# A nanobody against a bacterial EVE domain

A tyrosine sat in a loop of our target, a bacterial EVE domain-containing protein, just past an aspartate and a valine. Neighbouring loops, rich in polar and acidic side chains, made up most of the remaining site. Nothing here was tested at the bench: all structures and effects on binding were computed.

The target: MTTWLLKSEPDVYSYDDLVRDQRTHWDGVTSAPAQKHMRAIEEGDEAFIYHSGDEKRIVGLAKVVRGAYEDPDHAGETIASTGEPKFVLFDLAPKKAAKEPVPLSKIKGDKRFAEFTLVKQSRLSVMPVPPALDKVLREWAGL

The starting nanobody: DVQLVESGGGLVQPGGSLRLSCAASESISSNAPAAWYRQGPGEQRELVAVIKLGGTIRYADSVKGRFTISRDNAKNMVYLLMSNLRPEDTAVYYCNRGIDVPWGQGTQVTVSS

This is the structural model for those sequences.
């Protein structure tokens, strides 16, 4: 089981929207580095939902209910060097809202996170969370 | 890297109309977010219009009834039709196609008599 961090603009799709929907496919991710991470996502994995924009905080936890599969709207679009699907989706369901949202400023202020992808790559919207950091984030968020 | 190019801005008199376009340099998911933001002189970038996941459209109160966001997924295009323009609409307009996609240069809209 791997824990991921997924960024979403709350104006586009918030954690409350996920709770309302109970299940969504995670789409709209266009960058090659993010798509590479998505191809490694498996059913049973968990994901922190991070609200970007003005909020800049972890707001809840979701579970992966369907691992990576080819996006049917882009069937046949492949990465020339590997033959892998250029675009994949995976499906999420809400698990638990954070009791205490975790702001980016708190993460940046803790040395344990100095090399964490969220701190280092501001435009990357899909990333794995190292197990040691996963534990810290869950403790902070009351998850 | 996907690159965004906004166009269609210009100088227009109050009450006038403009249609802004946003082109993406390569294929984008058909469900990618689509939004327009604007930034006036000395101001923060603010949301103007968004097509939310699932297709619901939301507008800032200041532009409701005057602006219409739309998209053409086959062409990887997003549009903002602006009508009844006011001096306070003067700003650089930026489109947004998701967190992973860098902002473009924007397109200047100037509304003055």
């Amino acid at each position: 089981m791997t824990t991921w961090l997924l960024k979403s603009e709350p104006d586009v799709y918030s954690y409350d929207d996920l709770v309302r929907d109970q299940r969504t496919h995670w789409d709209g991710v266009t960058s090659a580095p993010a798509q590479k991470h998505m191809r490694a996502i498996e059913e049973g994995d968990e994901a922190f939902i991070y609200h970007s924009g003005d909020e800049k905080r972890i707001v809840g936890l979701a579970k992966v209910v369907r691992g990576a599969y080819e996006d049917p709207d882009h069937a046949g679009e492949t990465i020339a060097s590997t033959g892998e699907p250029k675009f994949v989706l995976f499906d999420l369901a809400p698990k638990k809202a954070a009791k205490e949202p975790v702001p980016l400023s708190k993460i940046k202020g803790d040395k344990r996170f100095a090399e964490f992808t969220l701190v280092k790559q501001s435009r990357l919207s899909v990333m794995p969370v190292p197990p040691a950091l996963d534990k810290v984030l869950r403790e902070w968020a009351g998850l | 890297d996907v690159q965004l190019v906004e166009s269609g801005g210009g100088l227009v008199q109050p009450g006038g109309s403009l249609r802004l376009s946003c082109a993406a340099s390569e294929s984008i998911s058909s469900n990618a977010p689509a939004a327009w933001y604007r930034q006036g002189p000395g101001e923060q970038r603010e949301l103007v219009a968004v097509i939310k996941l699932g297709g619901t459209i939301r507008y800032a109160d200041s532009v409701k009834g005057r602006f219409t966001i739309s998209r053409d997924n086959a062409k990887n295009m997003v549009y903002l039709l602006m009508s009844n323009l006011r001096p306070e609409d003067t700003a650089v307009y930026y489109c947004n196609r998701g967190i992973d996609v860098p902002w473009g240069q924007g397109t200047q809209v100037t509304v003055s008599s």

We count sequentially along each chain, without an antibody numbering scheme. Every mutation was in the nanobody.

## Trial 1: p.Leu53Tyr

We begin in CDR2, where p.Leu53Tyr scored below the starting design. Leucine had rested against the target's Tyr13. With tyrosine the complex could not be placed reliably, so we can only suspect the ring or its hydroxyl. Leucine stayed.

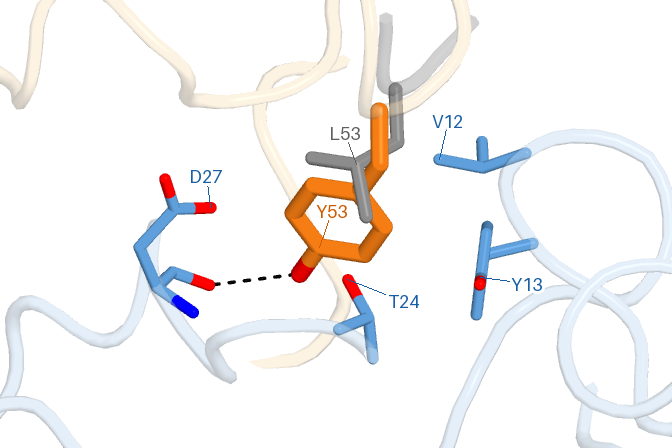
Here is p.Leu53Tyr near target Val12, Tyr13 and Asp27, with the old side chain gray, the new one orange and the target's residues blue. Here and below, any dashes link polar atoms that lie close in one sampled model; the text follows the consensus of the predictions, so the two can differ.

## Trial 2: p.Ser29Asn

With p.Ser29Asn in CDR1, predicted binding was much stronger. Serine had only grazed the target. Asparagine settled against target Gly28, Val29, Thr30 and Phe87. It hydrogen-bonded to the Val29 backbone and His74, and through its own backbone to Thr30. Next door, the binder's Ser30 traded a bond to target Asp73 for another to His74.

The longer amide, both donor and acceptor, probably reached partners that serine could not. This became the running best.

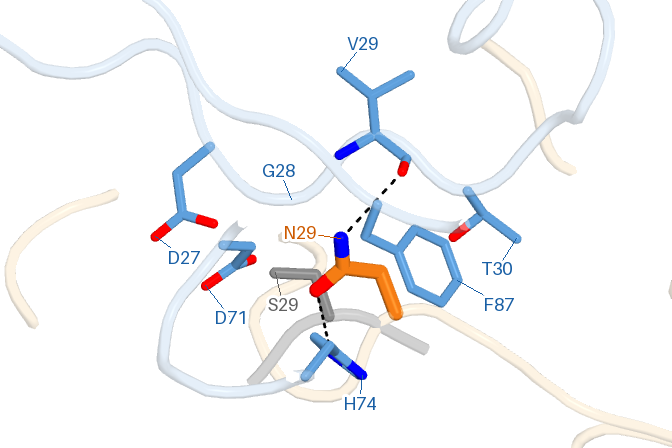
The mutation p.Ser29Asn is shown with target Gly28, Val29, Thr30, His74 and Phe87.

## Trial 3: p.Ile99Pro

In CDR3, p.Ile99Pro left predicted binding essentially unchanged. Isoleucine had touched target Lys7, Ser8, Glu9 and Ser125; proline kept only Lys7 and Ser125. Meanwhile, the binder's Asp100 shifted its hydrogen bonds from target Ser125 to the backbone of Thr30 and Ser31, and its Tyr37 bonded to target Asp11. Gains and losses may have cancelled. Isoleucine remained.

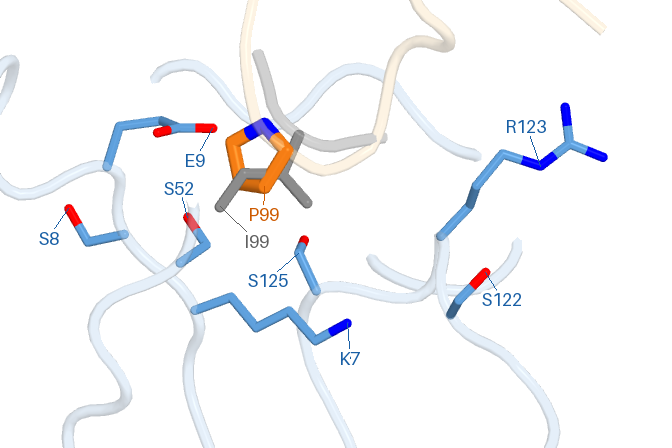
We see p.Ile99Pro beside target Lys7, Ser8, Glu9 and Ser125.

## Trial 4: p.Val50His

The CDR2 mutation p.Val50His was predicted to diminish binding sharply. Valine had made a nonpolar contact with target Val12, and histidine gave no trustworthy complex. A larger, polar ring plausibly suited that spot poorly, and it was dropped.

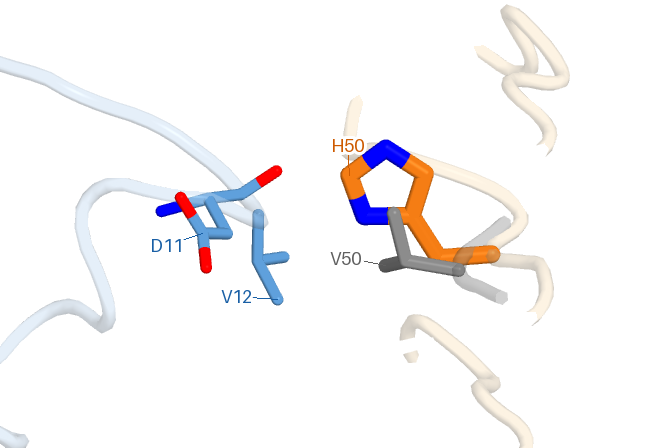
This view shows p.Val50His with target Asp11 and Val12.

## Trial 5: p.Asn31Asp/p.Pro33Arg

Together, p.Asn31Asp/p.Pro33Arg scored far below the running best and were discarded. In CDR1, Asn31 had hydrogen-bonded to target Asp73, while Pro33 lay against target Val12. The variant's position was uncertain. Aspartate might have repelled Asp73, or arginine crowded Val12; we cannot separate the two.

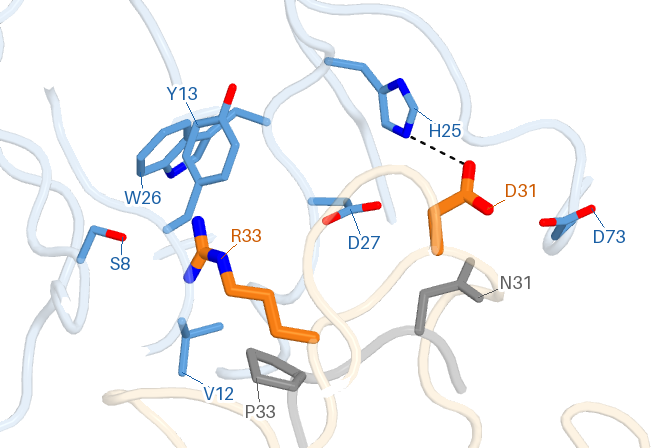
The pair p.Asn31Asp/p.Pro33Arg appears with target Val12, Asp27 and Asp73.

## Trial 6: p.Val101Arg

Carrying p.Val101Arg in CDR3, the nanobody was predicted to bind much more weakly. Valine had leaned on target Thr30, and no dependable arrangement emerged with arginine. Perhaps a long, charged side chain could not replace that compact contact. Valine was retained.

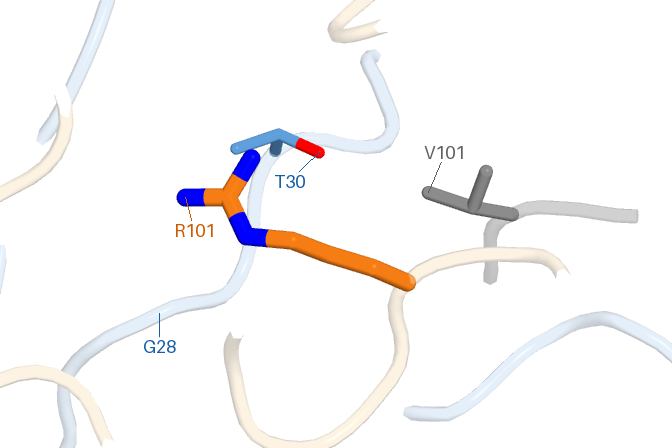
Target Gly28 and Thr30 accompany p.Val101Arg.

## Trial 7: p.Val50Thr/p.Ile99Tyr

For p.Val50Thr/p.Ile99Tyr, predicted binding was far weaker, and the binding geometry was unresolved. Threonine put a hydroxyl where valine had met target Val12. Tyrosine added bulk where isoleucine had lain along target Lys7, Ser8, Glu9 and Ser125. Either could have been responsible, and neither was kept.

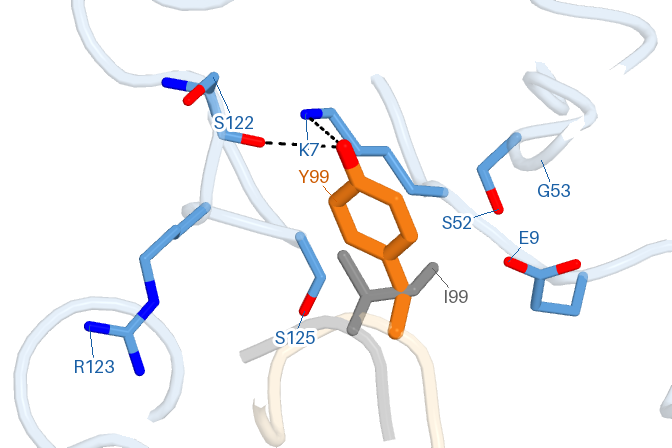
Only p.Ile99Tyr is drawn, near target Lys7, Glu9 and Ser125.

## Trial 8: p.Ser27Trp

Back in CDR1, p.Ser27Trp scored well below the running best and was set aside. Serine had scarcely brushed target Thr30 and Lys86, and tryptophan yielded no credible complex. Such faint contacts don't explain the drop, though the big ring may have disturbed the loop.

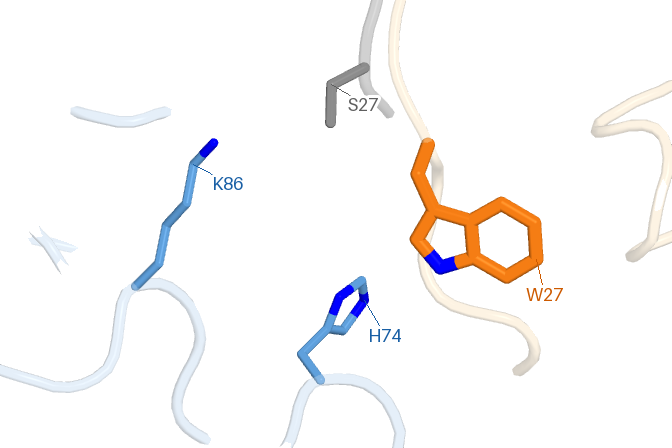
Here p.Ser27Trp appears with target His74 and Lys86.

## Trial 9: p.Lys52Ala/p.Leu53Phe

The CDR2 pair p.Lys52Ala/p.Leu53Phe was predicted to boost binding. Alanine gave up lysine's salt bridge to target Asp17 and its contact with Asp11, but still touched Val12. Phenylalanine kept leucine's contact with target Tyr13, added His25 and Asp27, and made a backbone-to-backbone hydrogen bond with Val12.

Elsewhere, the binder's Asn31 bonded to target Asp27 and its Arg58 to the Asp11 backbone, while its Ile28 eased off target Thr30. A small residue beside a flat ring may have let the loop sit closer, but neither mutation earned the credit alone. Both entered the running best.

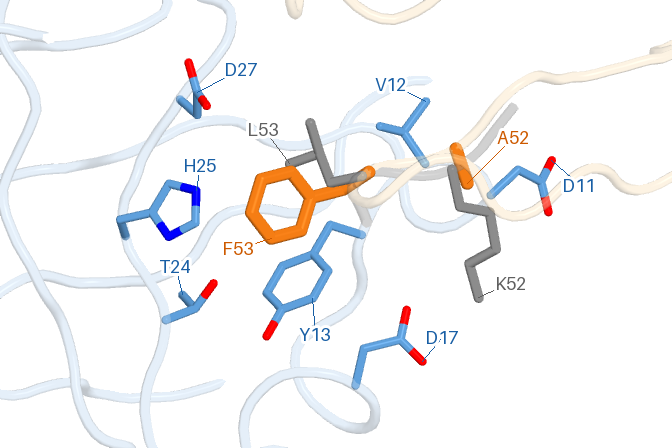
We see p.Lys52Ala/p.Leu53Phe among target Val12, Tyr13, Asp17, His25 and Asp27.

## Trial 10: p.Ser30Lys

With p.Ser30Lys in CDR1, the design was predicted to bind more tightly. Serine's side chain had hydrogen-bonded to target His74. Lysine instead lay along His74, kept the backbone bond to it, and bonded to the backbone of target Asp73. The binder's Phe53 lost touch with target Asp27. Lysine's reach probably helped, as might positive charge near an acidic loop, although no salt bridge appeared. It was carried forward.

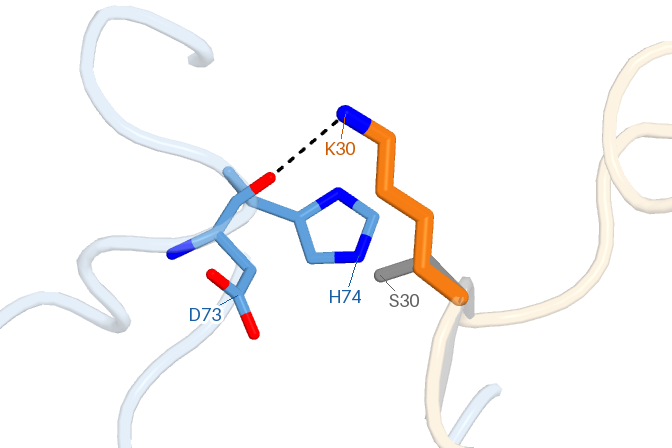
The mutation p.Ser30Lys is drawn with target Asp73 and His74.

## Trial 11: p.Ile28Arg

Predicted binding became much weaker with p.Ile28Arg, which was not kept. This CDR1 isoleucine had only skimmed target Thr30, yet arginine left the complex ill-defined. The contacts offer no explanation; isoleucine may have supported its own loop.

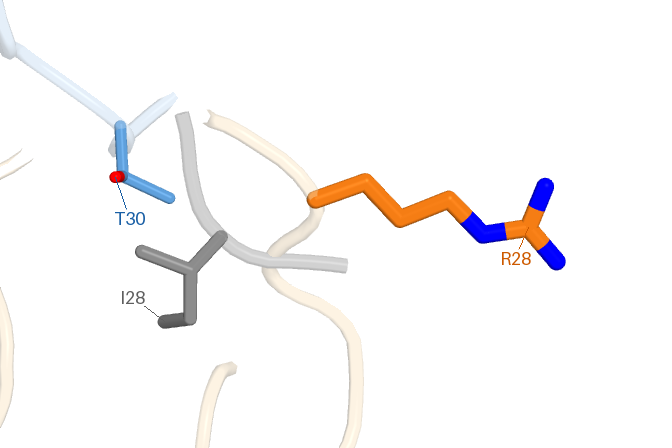
Laid onto the earlier design's pose, p.Ile28Arg is shown near target Thr30.

## Trial 12: p.Phe53Tyr

Adding a hydroxyl through p.Phe53Tyr was predicted to diminish binding. Tyrosine touched target Tyr13 and Asp27, but lost phenylalanine's contacts with Val12 and His25, including the backbone bond to Val12. Tyrosine had also fallen short of leucine here, which suggests the hydroxyl was the difficulty. Phenylalanine stayed.

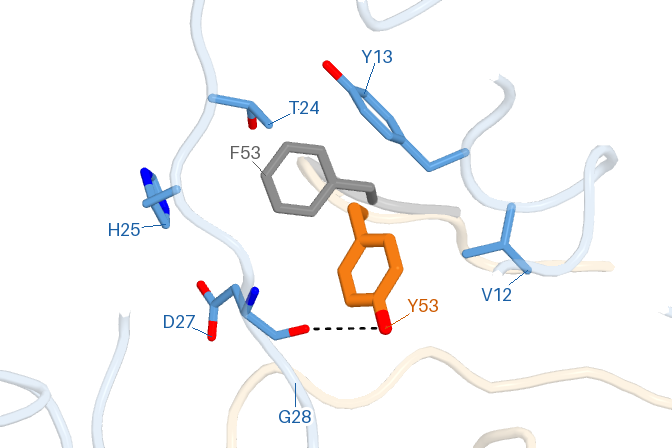
This close-up shows p.Phe53Tyr with target Val12, Tyr13, His25 and Asp27.

## Trial 13: p.Ile28Thr/p.Asp100Gly

The combination p.Ile28Thr/p.Asp100Gly scored far below the running best and could not be positioned with confidence. Ile28 had hardly met target Thr30, whereas Asp100 had rested on target Ser31 and hydrogen-bonded to it. Glycine removed that side chain and may have loosened CDR3, but threonine could also have mattered. Both were rejected.

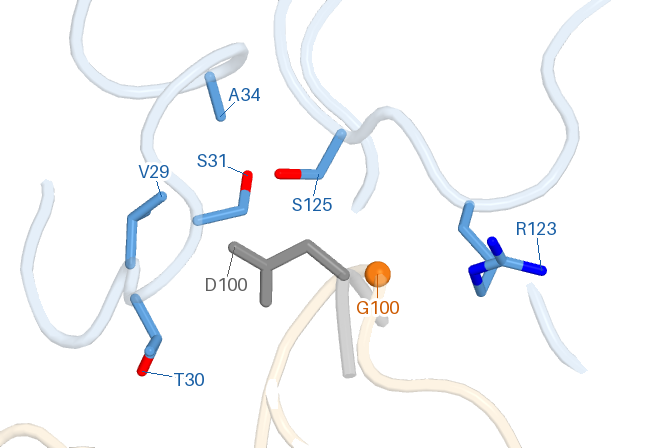
On the earlier design's pose, p.Asp100Gly appears near target Thr30, Ser31 and Ser125.

## Trial 14: p.Asn29Tyr/p.Ile99Thr

With p.Asn29Tyr/p.Ile99Thr, the nanobody was predicted to bind far more weakly, and no convincing complex emerged. Tyrosine replaced the amide nestled against target Gly28, Val29 and Thr30. Threonine shortened the side chain touching target Lys7, Ser8 and Ser125. Losing the amide was a plausible cause, though not isolated here. Neither mutation was adopted.

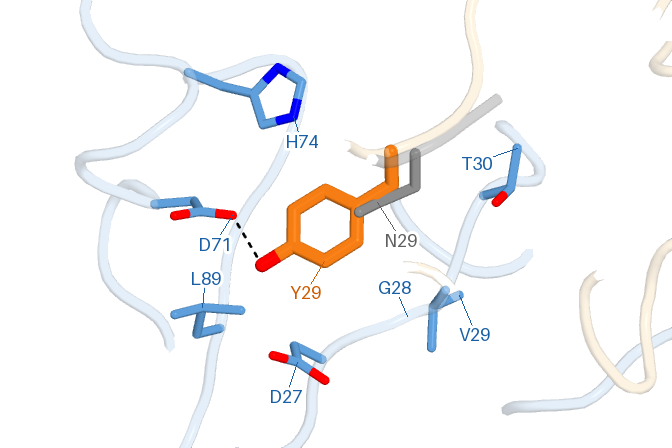
Here p.Asn29Tyr is drawn with target Gly28, Val29, Thr30 and His74.

## Trial 15: p.Asn29Ser

The reversion p.Asn29Ser scored far below the running best. Serine kept contact with target Gly28 and the backbone bond to Thr30, but lost the packing on Val29 and Thr30 and the bond to Val29's backbone. The binder's Ile28 regained target Thr30, evidently without making up the difference. Asparagine had now outdone serine in two backgrounds, and it remained.

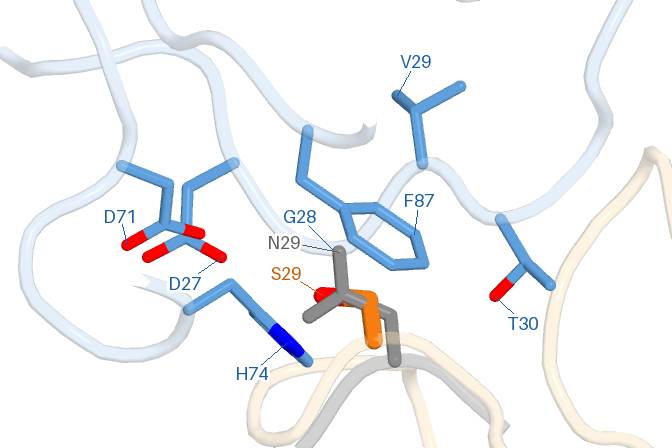
We see p.Asn29Ser beside target Gly28, Val29 and Thr30.

## Trial 16: p.Lys30Asn/p.Pro102Gln

A steep fall in predicted binding came with p.Lys30Asn/p.Pro102Gln, and the pair was dropped. Lys30 had engaged target Asp73 and His74, and Pro102 in CDR3 had lain against target Arg123. The variant's placement was unreliable, so lost reach and lost rigidity both remained possible causes.

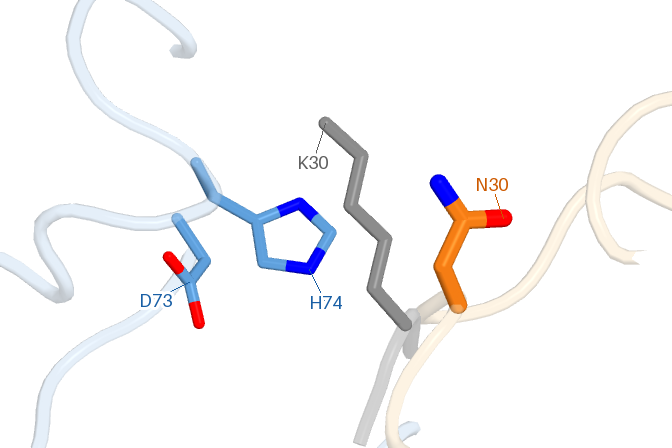
Placed on the earlier design's pose, p.Lys30Asn is shown with target Asp73 and His74.

## Trial 17: p.Ser27Gly/p.Arg58Lys

For p.Ser27Gly/p.Arg58Lys, predicted binding was stronger, and both were kept. Glycine only grazed target Thr30 and Phe87. In CDR2, lysine preserved arginine's hydrogen bond to the target's Asp11 backbone, but lost the salt bridge and packing there. Elsewhere, the binder's Val2, Asn29 and Phe53 gained contact with target Thr30, Phe87 and Asp27, respectively. Glycine may have let CDR1 settle, though the pair was never separated.

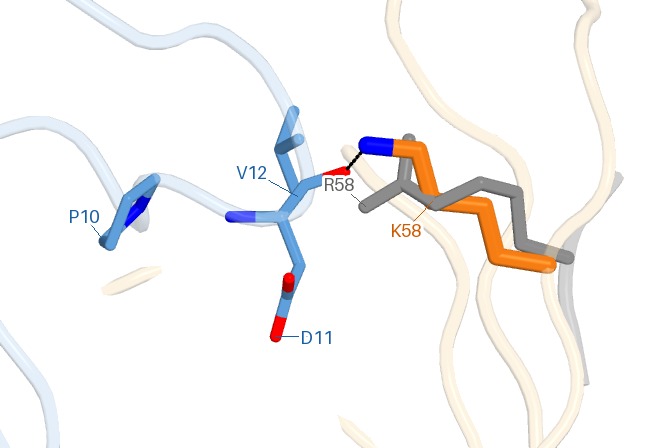
The mutation p.Arg58Lys appears with target Pro10, Asp11 and Val12.

## What this target wants

The best design overall carried p.Ser27Gly/p.Ser29Asn/p.Ser30Lys/p.Lys52Ala/p.Leu53Phe/p.Arg58Lys. It scored far above the start, with a confidently modelled interface.

Its sequence: DVQLVESGGGLVQPGGSLRLSCAASEGINKNAPAAWYRQGPGEQRELVAVIAFGGTIKYADSVKGRFTISRDNAKNMVYLLMSNLRPEDTAVYYCNRGIDVPWGQGTQVTVSS

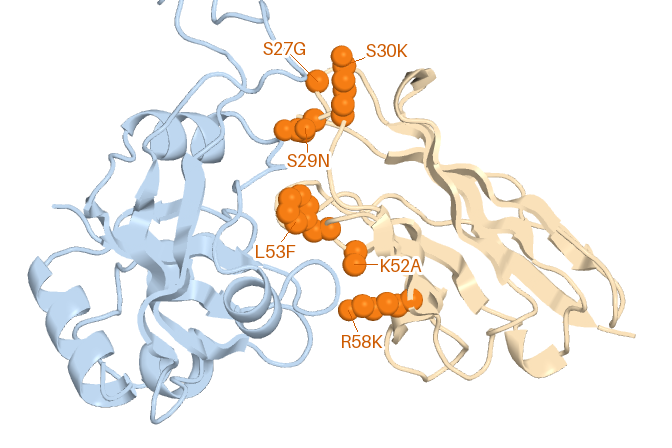
The whole final complex shows the target in pale blue, the binder in pale orange and the changed side chains as orange spheres.

So what did the predictions favor? Most clearly, they favored an amide at binder position 29, bonding to the backbone of the target's Gly28 to Thr30 stretch, and then a long lysine at 30, reaching target Asp73 and His74. Around target Val12 and Tyr13, they preferred nonpolar side chains: valine at 50, and alanine at 52 paired with phenylalanine at 53. Glycine at 27 and lysine at 58 were favored together. Both gains involving CDR2 came despite a lost salt bridge, suggesting that close fit and backbone hydrogen bonds mattered more.

In the binder's CDR3, Ile99, Asp100, Val101 and Pro102 covered target Lys7, Ser31, Thr30 and Arg123, respectively, with proline tolerated at 99. The predictions argued against tryptophan at 27, arginine at 28 or 101, serine at 29, histidine at 50 and tyrosine at 53. Even positions that hardly touched the target were not free to take large side chains.